# Shaping a minibinder for H/ACA ribonucleoprotein complex subunit 2

The target was H/ACA ribonucleoprotein complex subunit 2 from Hymenolepididae.

Target sequence: MSDDEVEVPSDDYITVLKGMKYSERMSLAGPIAKPLADKSLKKKIAKLIKKARTQKLVACGIKDCIKQVYKKKNEGIVVMAGDVSPIDTITHLHGICYTNGIPYCYVATRFDLGDSFASNINASCVCIRPHESYRDQYDEVVQKIKELEC

Starting binder: MSRREELLREALEDFKQLMRQAVEIIEDIVKEDDDPEEVLRFAEQLLNNDIKFFKRYFEYRLRKFEEQ

Computed backbone of the complex, before any changes:
Amino acid sequence: MSDDEVEVPSDDYITVLKGMKYSERMSLAGPIAKPLADKSLKKKIAKLIKKARTQKLVACGIKDCIKQVYKKKNEGIVVMAGDVSPIDTITHLHGICYTNGIPYCYVATRFDLGDSFASNINASCVCIRPHESYRDQYDEVVQKIKELEC
Amino acid sequence: MSRREELLREALEDFKQLMRQAVEIIEDIVKEDDDPEEVLRFAEQLLNNDIKFFKRYFEYRLRKFEEQ
């Protein structure tokens, strides 16, 4: 996968995003970033990602997410950032998830997704695997995604 | 160059980019799996999805162009 086709947010862009409420950042999501998580679901996703990271069950970035979906066709939740270009490598992941019935949704921006890592990581997509230690939270997110109009 | 001609040229470049990325994804999968039937099935899914996406994306772009 070519990295030169992925836009990296500038420091000025991140500074603006930090000053916005999530409801305001939702307006930055592109027209194909559907279904888009509301504030409540975004918070649930952020908590789920943190728990899954402690179990080392989060694939991060397009190559690892595609590999995960390829290997485990009936398993996972995919979350994508909505502020990327419509012709972007995550477009391919979106289509694969749709065809394979993998629950997926967008959060407003790459900042919202990166915030879940409590670090400088600038991820445009993640894939979350289930684990018994957070199974209830995992299943709740799956159900909330199904309630979106996807 | 007219606005219509520019739209078509941009659409062609978008299609080329989408297909280039798809080939790279398939190449990465081929490097990691030696089951040719699974790789072929995945490649078919990927390319079919990309063609459907491009059609919807271009239709969207054309509608927005006509609304101006």
């Amino acid at each position: 996968m070519s990295d030169d086709e992925v836009e990296v947010p500038s420091d000025d862009y991140i500074t603006v995003l930090k000053g916005m409420k999530y409801s305001e950042r939702m307006s930055l999501a592109g027209p194909i970033a559907k279904p888009l998580a509301d504030k409540s679901l975004k918070k649930k996703i952020a908590k789920l990602i943190k728990k899954a990271r402690t179990q080392k069950l989060v694939a991060c970035g397009i190559k690892d997410c595609i590999k995960q979906v390829y290997k485990k066709k009936n398993e996972g939740i995919v979350v994508m950032a909505g502020d990327v270009s419509p012709i972007d490598t995550i477009t391919h992941l979106h289509g694969i998830c749709y065809t394979n019935g993998i629950p997926y949704c967008y959060v407003a921006t790459r900042f919202d997704l990166g915030d879940s890592f409590a670090s400088n990581i600038n991820a445009s997509c993640v894939c979350i695997r289930p684990h018994e230690s957070y199974r209830d939270q995992y299943d709740e997110v799956v159900q909330k995604i199904k309630e979106l109009e996807c | 160059m007219s606005r219509r001609e520019e739209l078509l040229r941009e659409a062609l470049e978008d299609f080329k980019q989408l297909m280039r990325q798809a080939v790279e994804i398939i190449e990465d999968i081929v490097k990691e799996d030696d089951d040719p039937e699974e790789v072929l099935r995945f490649a078919e899914q990927l390319l079919n999805n990309d063609i459907k996406f491009f059609k919807r994306y271009f239709e969207y772009r054309l509608r927005k162009f006509e609304e101006q």

All structures and binding effects described here were computed rather than measured, so even the plausible ones remain predictions.

## The binder's helices and target residues T91 to T99

The first variant placed N49G/F53M in the binder's second helix, and predicted affinity increased. Glycine gave up the asparagine's hydrogen bonds to target G95 and T99. Methionine kept the phenylalanine's contact with target T91 but exchanged I32, P86 and I87 for H94, G95 and Y98, while binder K52 reached target Y98 and T99. Less bulk may have let the helix settle closer, though neither mutation was tested alone. This variant became the incumbent.

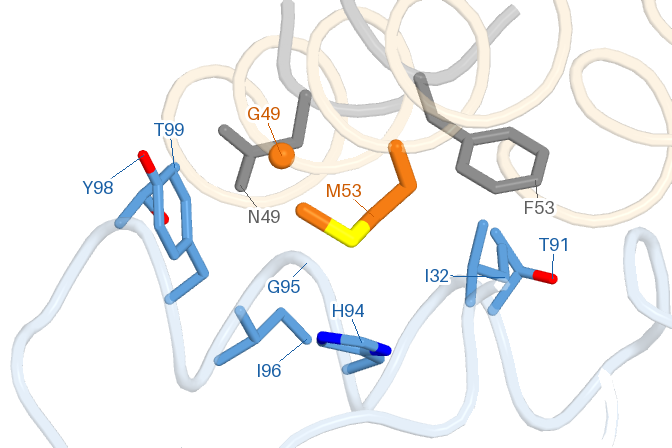
N49G/F53M near target T91, H94, G95 and T99, with old side chains gray, new ones orange and target residues blue. Each close-up shows one of several predicted models, with close polar atoms joined by dashes; the text counts only contacts that most of the models share.

D50E/M53Y, in the same helix, was predicted to be severely deleterious. Binder D50 had hydrogen-bonded to target H92, and binder M53 had lain against the same target helix. No reliable complex emerged, so crowding by the two larger side chains was only a possible cause.

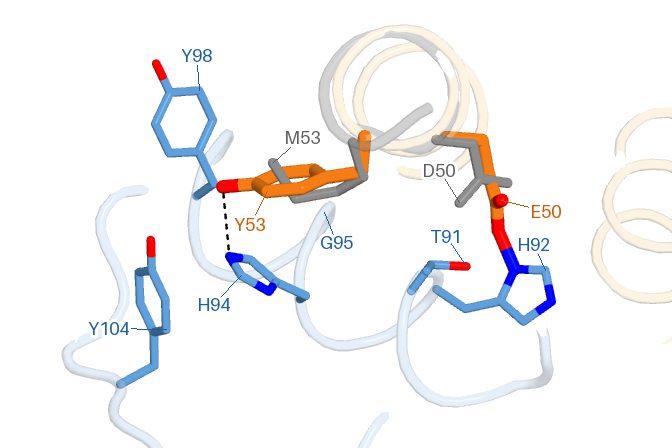
D50E/M53Y beside target T91, H92, H94 and Y98.

With Q21L/I25H/L46I, spanning both helices, predicted binding was far weaker. Leucine at 21 touched target D88 and H92 but could not replace glutamine's hydrogen bond to H92. Histidine at 25 kept the contacts with target I66 and H92, while isoleucine at 46 held target I96 and lost H92. A greasy group beside a carboxylate and a polar ring beside an isoleucine may both have been poor matches.

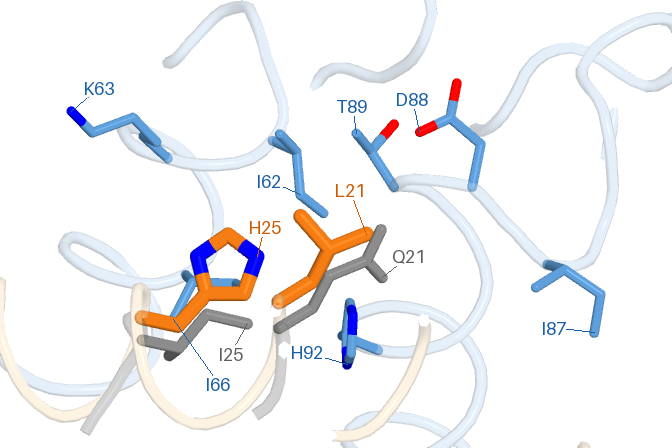
Q21L/I25H among target I66, D88 and H92.

Q21E/I25T/R56E was predicted to be roughly neutral, and the incumbent stayed. Glutamate at 21 preserved the hydrogen bond to target H92, and the smaller threonine at 25 still met target I66, though no longer H92. Binder position 56 only grazed the target before and after, which probably made its charge reversal tolerable.

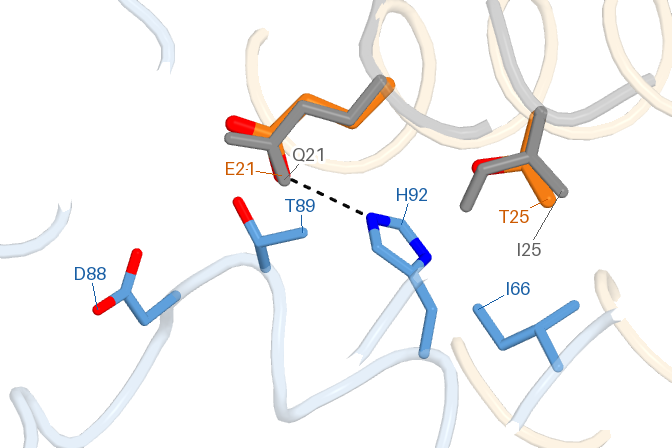
Q21E/I25T with target I66, T89 and H92.

Predicted affinity decreased sharply with Q21H/M53R/Y60L. Histidine at 21 lost the hydrogen bond to target H92, and leucine at 60 largely withdrew from target P31. Arginine at 53 formed hydrogen bonds to target H94 and Y106, but left G95 and Y98. The new bonds may not have repaid the lost packing and the cost of drawing a charge out of water.

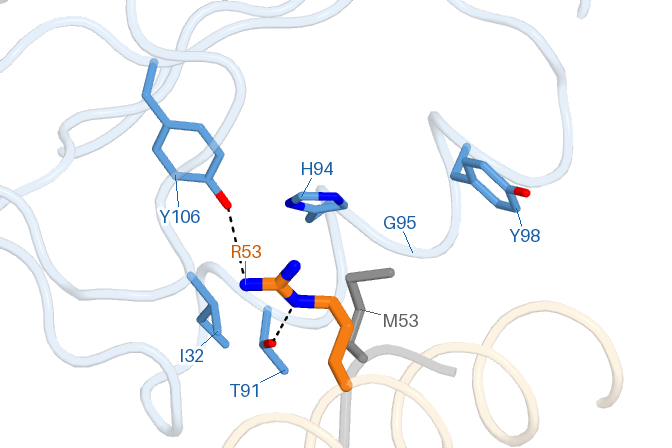
M53R near target I32, H94, Y98 and Y106.

D14Q/Q21E/D50V was inferior by the score. Glutamine at 14 rested on target I87 as aspartate had. Binder positions 21 and 50 both still touched target H92, but neither hydrogen-bonded to it, although the backbone of binder L18 now did. Binder E32 also lost its salt bridge to target K67. Since Q21E had appeared in a neutral variant, its effect probably depended on its companions.

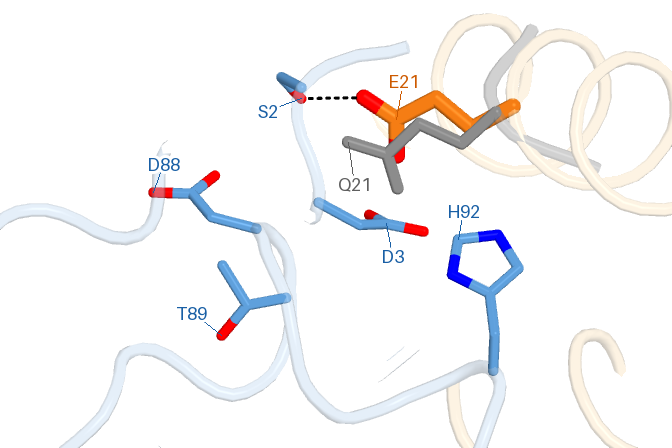
Q21E beside target D88, T89 and H92.

L18M/I29V/E32D altered the first helix and the following loop, and the predicted effect was negative. Methionine at 18 kept target H92 but lost T91, and valine at 29 kept target Y70 but lost K67. Aspartate at 32 paired with target K67 alone, whereas glutamate had also reached K71. The shorter side chains at 29 and 32 seemingly thinned this edge of the interface.

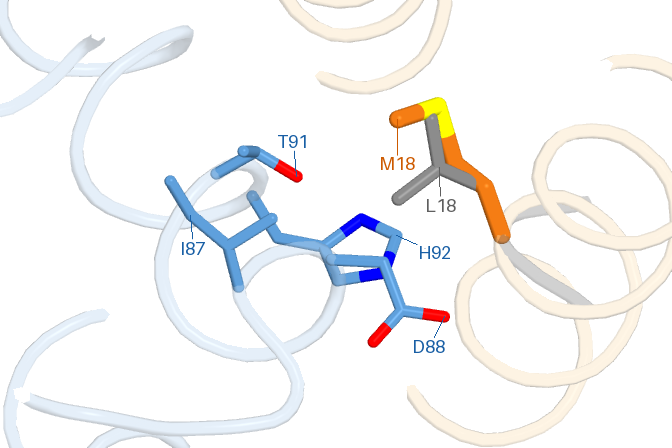
L18M near target D88, T91 and H92.

E38M/G49A/D50E, all in the second helix, made predicted binding much weaker. It removed the charge that had paired binder E38 with target K73, added a methyl group facing target G95, and lengthened the acid beside target H92. The binder could not be placed with confidence. D50E had now appeared twice with that result, though never alone.

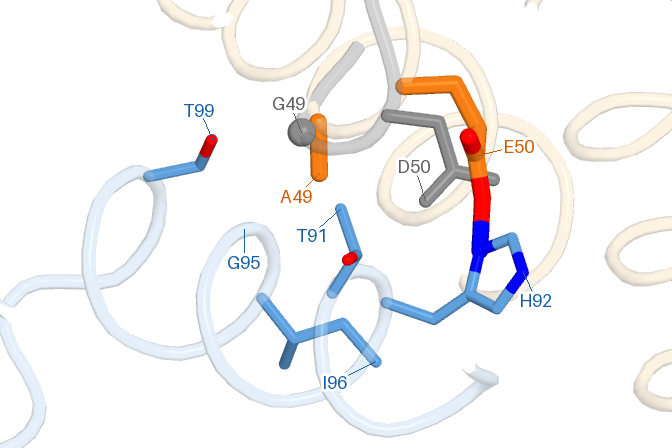
G49A/D50E opposite target H92, G95 and T99.

Q45K/K52H/M53V, along the same helix, was superior by the score. Position 45 traded a hydrogen bond to target N100 for packing and a backbone hydrogen bond with T99. Histidine at 52 kept target Y98 and released T99. Valine at 53 retained target T91 and H94, left G95 and Y98, and recovered I32. A compact hydrophobic group may have suited that spot, but the credit belonged to the set, which passed into the new incumbent.

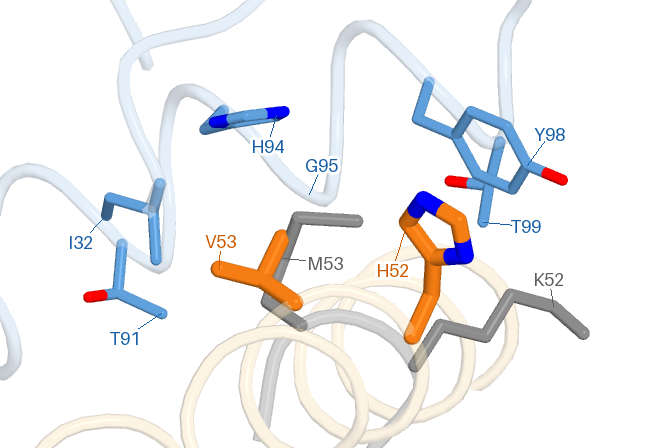
K52H/M53V with target I32, T91, H94 and Y98.

The predicted effect of E38S/N48Y/G49R was strongly negative. All three original residues had only brushed the target, position 38 at Y70 and the others around T99, so little direct contact was at stake. No trustworthy bound arrangement remained to inspect, but the bulky tyrosine and arginine may have obstructed the approach of the second helix.

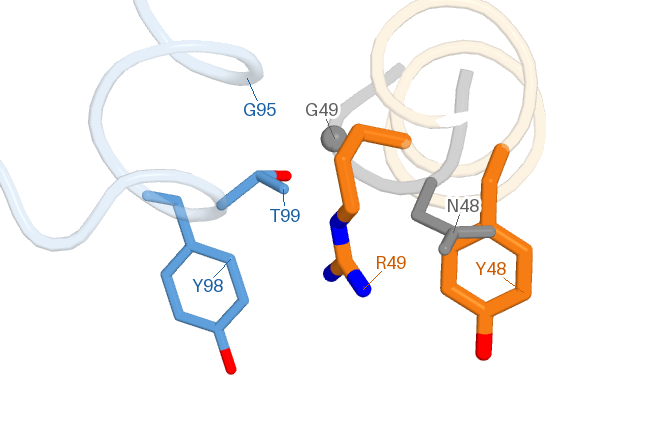
N48Y/G49R facing target G95, Y98 and T99.

## The flanks around target Y70 and I32

I29H/E32P/D50Y was far inferior by the score. In the incumbent, these binder positions had supplied packing on target Y70, salt bridges to K67 and K71, and a hydrogen bond to H92, respectively. The new complex was too uncertain to interpret. Proline removed a charge and could have distorted the loop, while tyrosine may have been too large at 50.

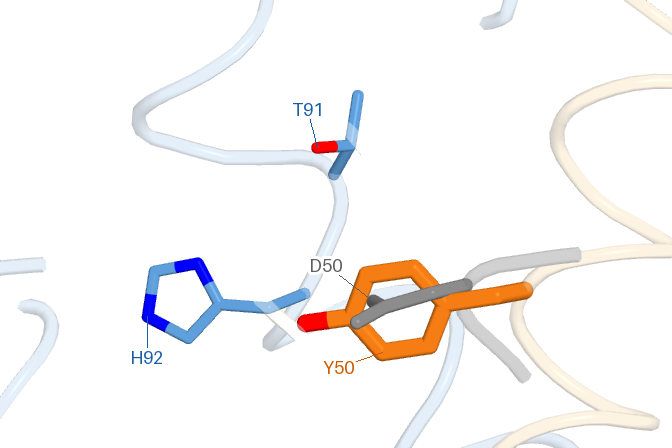
D50Y beside target T91 and H92.

Q21T/Y57T left predicted affinity about the same and was not retained. Threonine at 21 still hydrogen-bonded to target H92. Threonine at 57 surrendered most of the tyrosine's contact with target P31, I32, P86 and I87. Either that packing mattered little, or new hydrogen bonds compensated: one from the binder's L18 backbone to target H92, another from binder R56 to the target's K34 backbone.

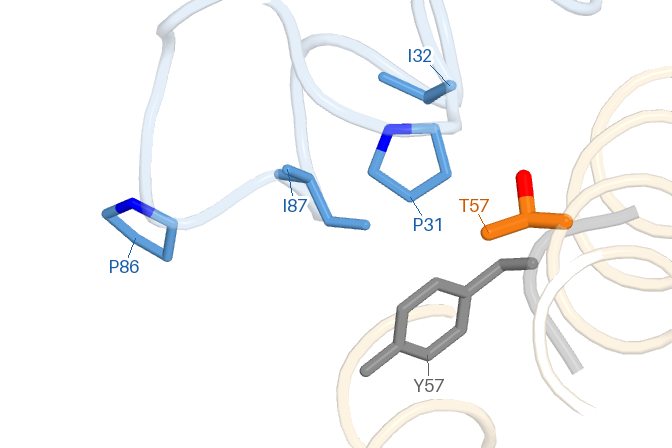
Y57T near target P31, I32, P86 and I87.

V39W/F42L/R56F, in the second helix, was predicted to be about neutral, leaving the incumbent in place. Tryptophan found no lasting partner, and leucine at 42 kept target Y70 but lost I66 and I96. Meanwhile, phenylalanine at 56 settled on target I32, and binder I29 shifted from target Y70 to I66 and K67. Gains and losses plausibly cancelled.

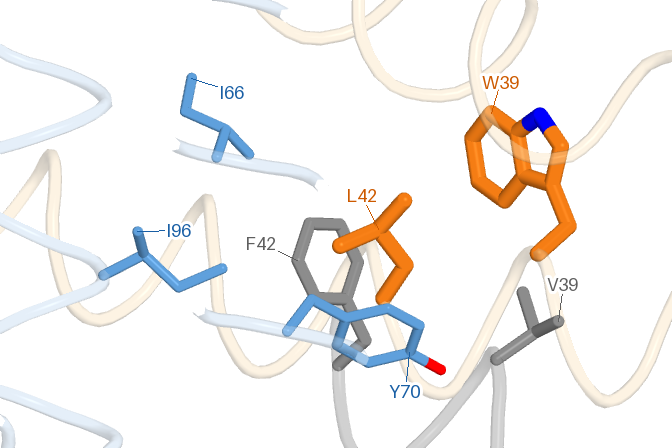
V39W/F42L with target I66, Y70 and I96.

## The target surface from I62 to Y70 and around D88

With Q17R/I25F/D50T, predicted binding was stronger. Position 17 in the first helix, previously without a stable partner, formed a salt bridge to target D88. Phenylalanine at 25 kept target I66 and H92 and extended to I62 and K63. Threonine at 50 touched target H92 without the aspartate's hydrogen bond. Binder Q21 switched its hydrogen bond from target H92 to D88, and the binder's L18 backbone bonded to H92 instead. Charge pairing and broader hydrophobic coverage were both plausible contributors, and all three mutations entered the incumbent.

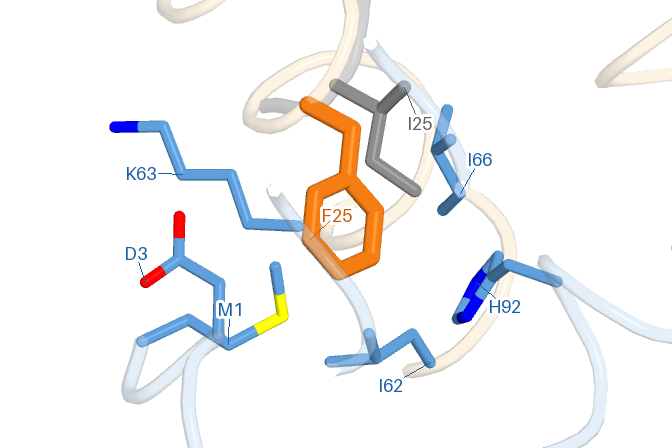
I25F among target I62, K63, I66 and H92.

Predicted affinity decreased with E24D/I29Q/E38V. Position 24 stayed clear of the target. Isoleucine at 29 had spanned target K63, I66, K67 and Y70, whereas glutamine met only K67, and binder F25 lost target I62. Valine at 38 gained contact with target Y70, apparently too little to offset the disrupted hydrophobic cluster.

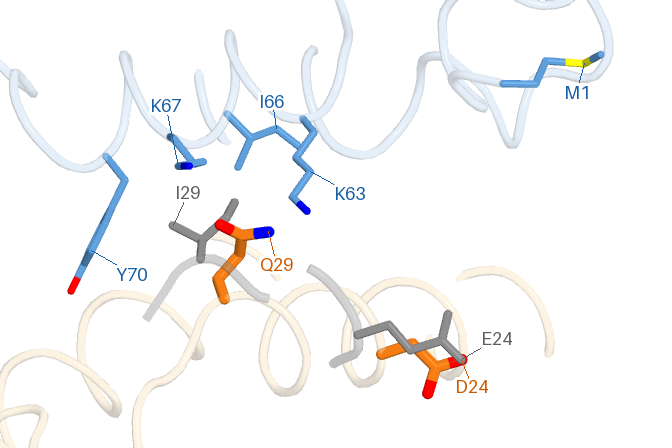
E24D/I29Q with target K63, I66, K67 and Y70.

V30K/F42L/V53L was predicted to be deleterious. Lysine in the loop abandoned valine's contact with target Y70, and leucine at 42 again lost target I66 and I96. Leucine at 53 kept valine's partners and added target G95. Because F42L had been tolerated in another combination, the accumulated losses around target I66 and Y70 offered a likelier explanation than that mutation alone.

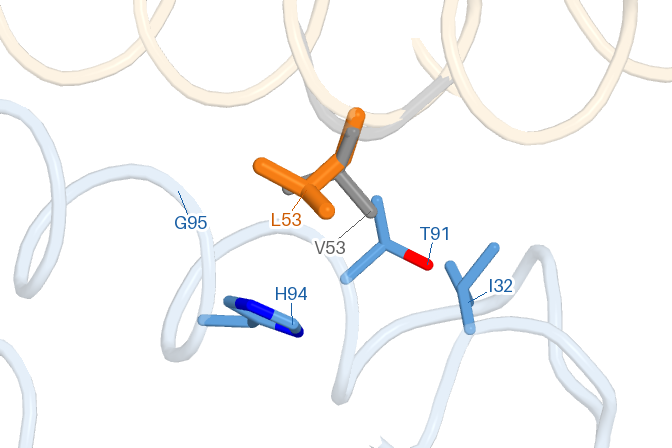
V53L near target I32, T91, H94 and G95.

L18F/A22G/E38G had a negative predicted effect. Phenylalanine reproduced leucine's contacts with target D88, T91 and H92, glycine at 22 gained a backbone hydrogen bond to H92, and position 38 remained marginal. These local contacts did not explain the decline. Binder I29, however, lost target K63, I66 and K67, perhaps because a new glycine in each helix loosened the scaffold.

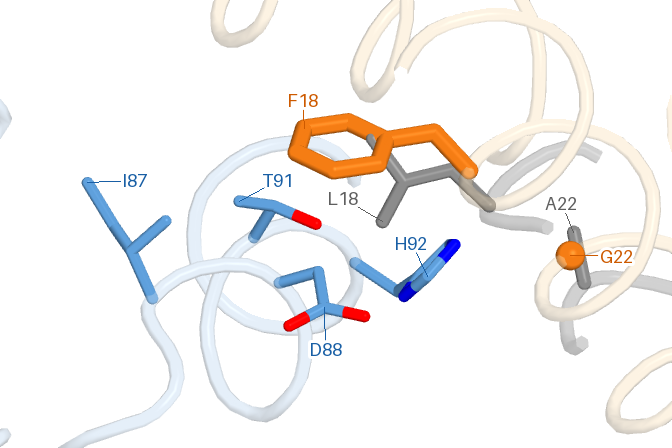
L18F/A22G beside target D88, T91 and H92.

For G49A/F54R/Y57P, predicted binding was far weaker. Binder G49 and F54 had made only glancing contact, while Y57 had covered target P31, I32 and I87. With no dependable complex, several causes remained possible: alanine could have crowded target G95, arginine could have disturbed the binder's own packing, and proline could have broken the second helix.

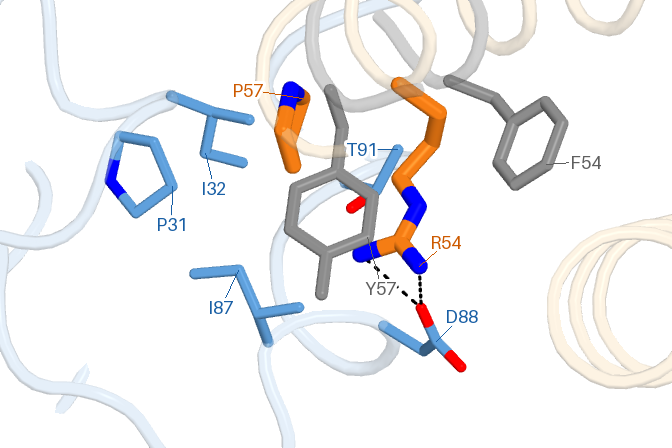
F54R/Y57P near target P31, I32, I87 and T91.

Q21E/T50I/H52Y was inferior to the incumbent by the score. Isoleucine and tyrosine preserved the contacts with target H92 and Y98, respectively. Glutamate at 21, however, lost glutamine's hydrogen bond to target D88, and binder R17 lost its salt bridge to the same residue. Repulsion between the acids may have mattered more now that the binder engaged D88 through both positions.

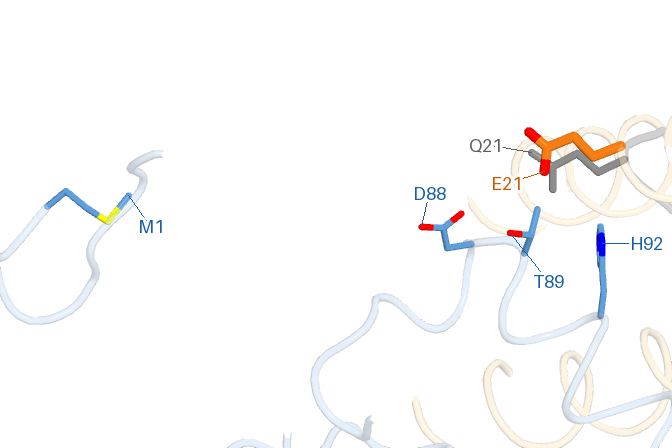
Q21E with target D88, T89 and H92.

## The whole interface

The best design carried Q17R/I25F/Q45K/N49G/D50T/K52H/F53V. It was far superior to the start by the score, and its interface was modelled with confidence.

Final binder: MSRREELLREALEDFKRLMRQAVEFIEDIVKEDDDPEEVLRFAEKLLNGTIHVFKRYFEYRLRKFEEQ

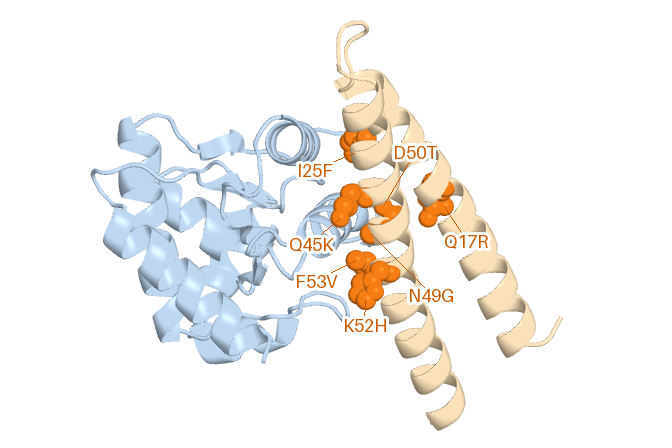
The final complex, with the target pale blue, the binder pale orange and side chains that differ from the start as orange spheres.

Because mutations always came in groups, preferences at single positions remained inferences. The predictions favored broad hydrophobic coverage of the target from I62 to Y70, supplied by an aromatic ring at binder position 25 and aliphatic residues at 29 and 30. Binder F42 and L46 continued that surface to target I96. Near target D88 and H92, the favored combination was a positive charge at binder position 17, leucine at 18 and an uncharged hydrogen-bonding residue at 21.

Along the binder's second helix, the predictions favored glycine at 49, a small polar residue at 50 and compact valine at 53, with K45 and H52 meeting target T99 and Y98. Binder positions 56 and 57 were more forgiving, apart from the variant containing proline.

The predictions disfavored combinations that put glutamate, tyrosine or a purely aliphatic residue at binder position 50, a polar residue at 29, leucine or histidine at 21, or tyrosine or arginine at 53. Variants with alanine or arginine at 49 also fared very poorly, although the starting asparagine had been accommodated, so size alone probably did not decide what fitted there.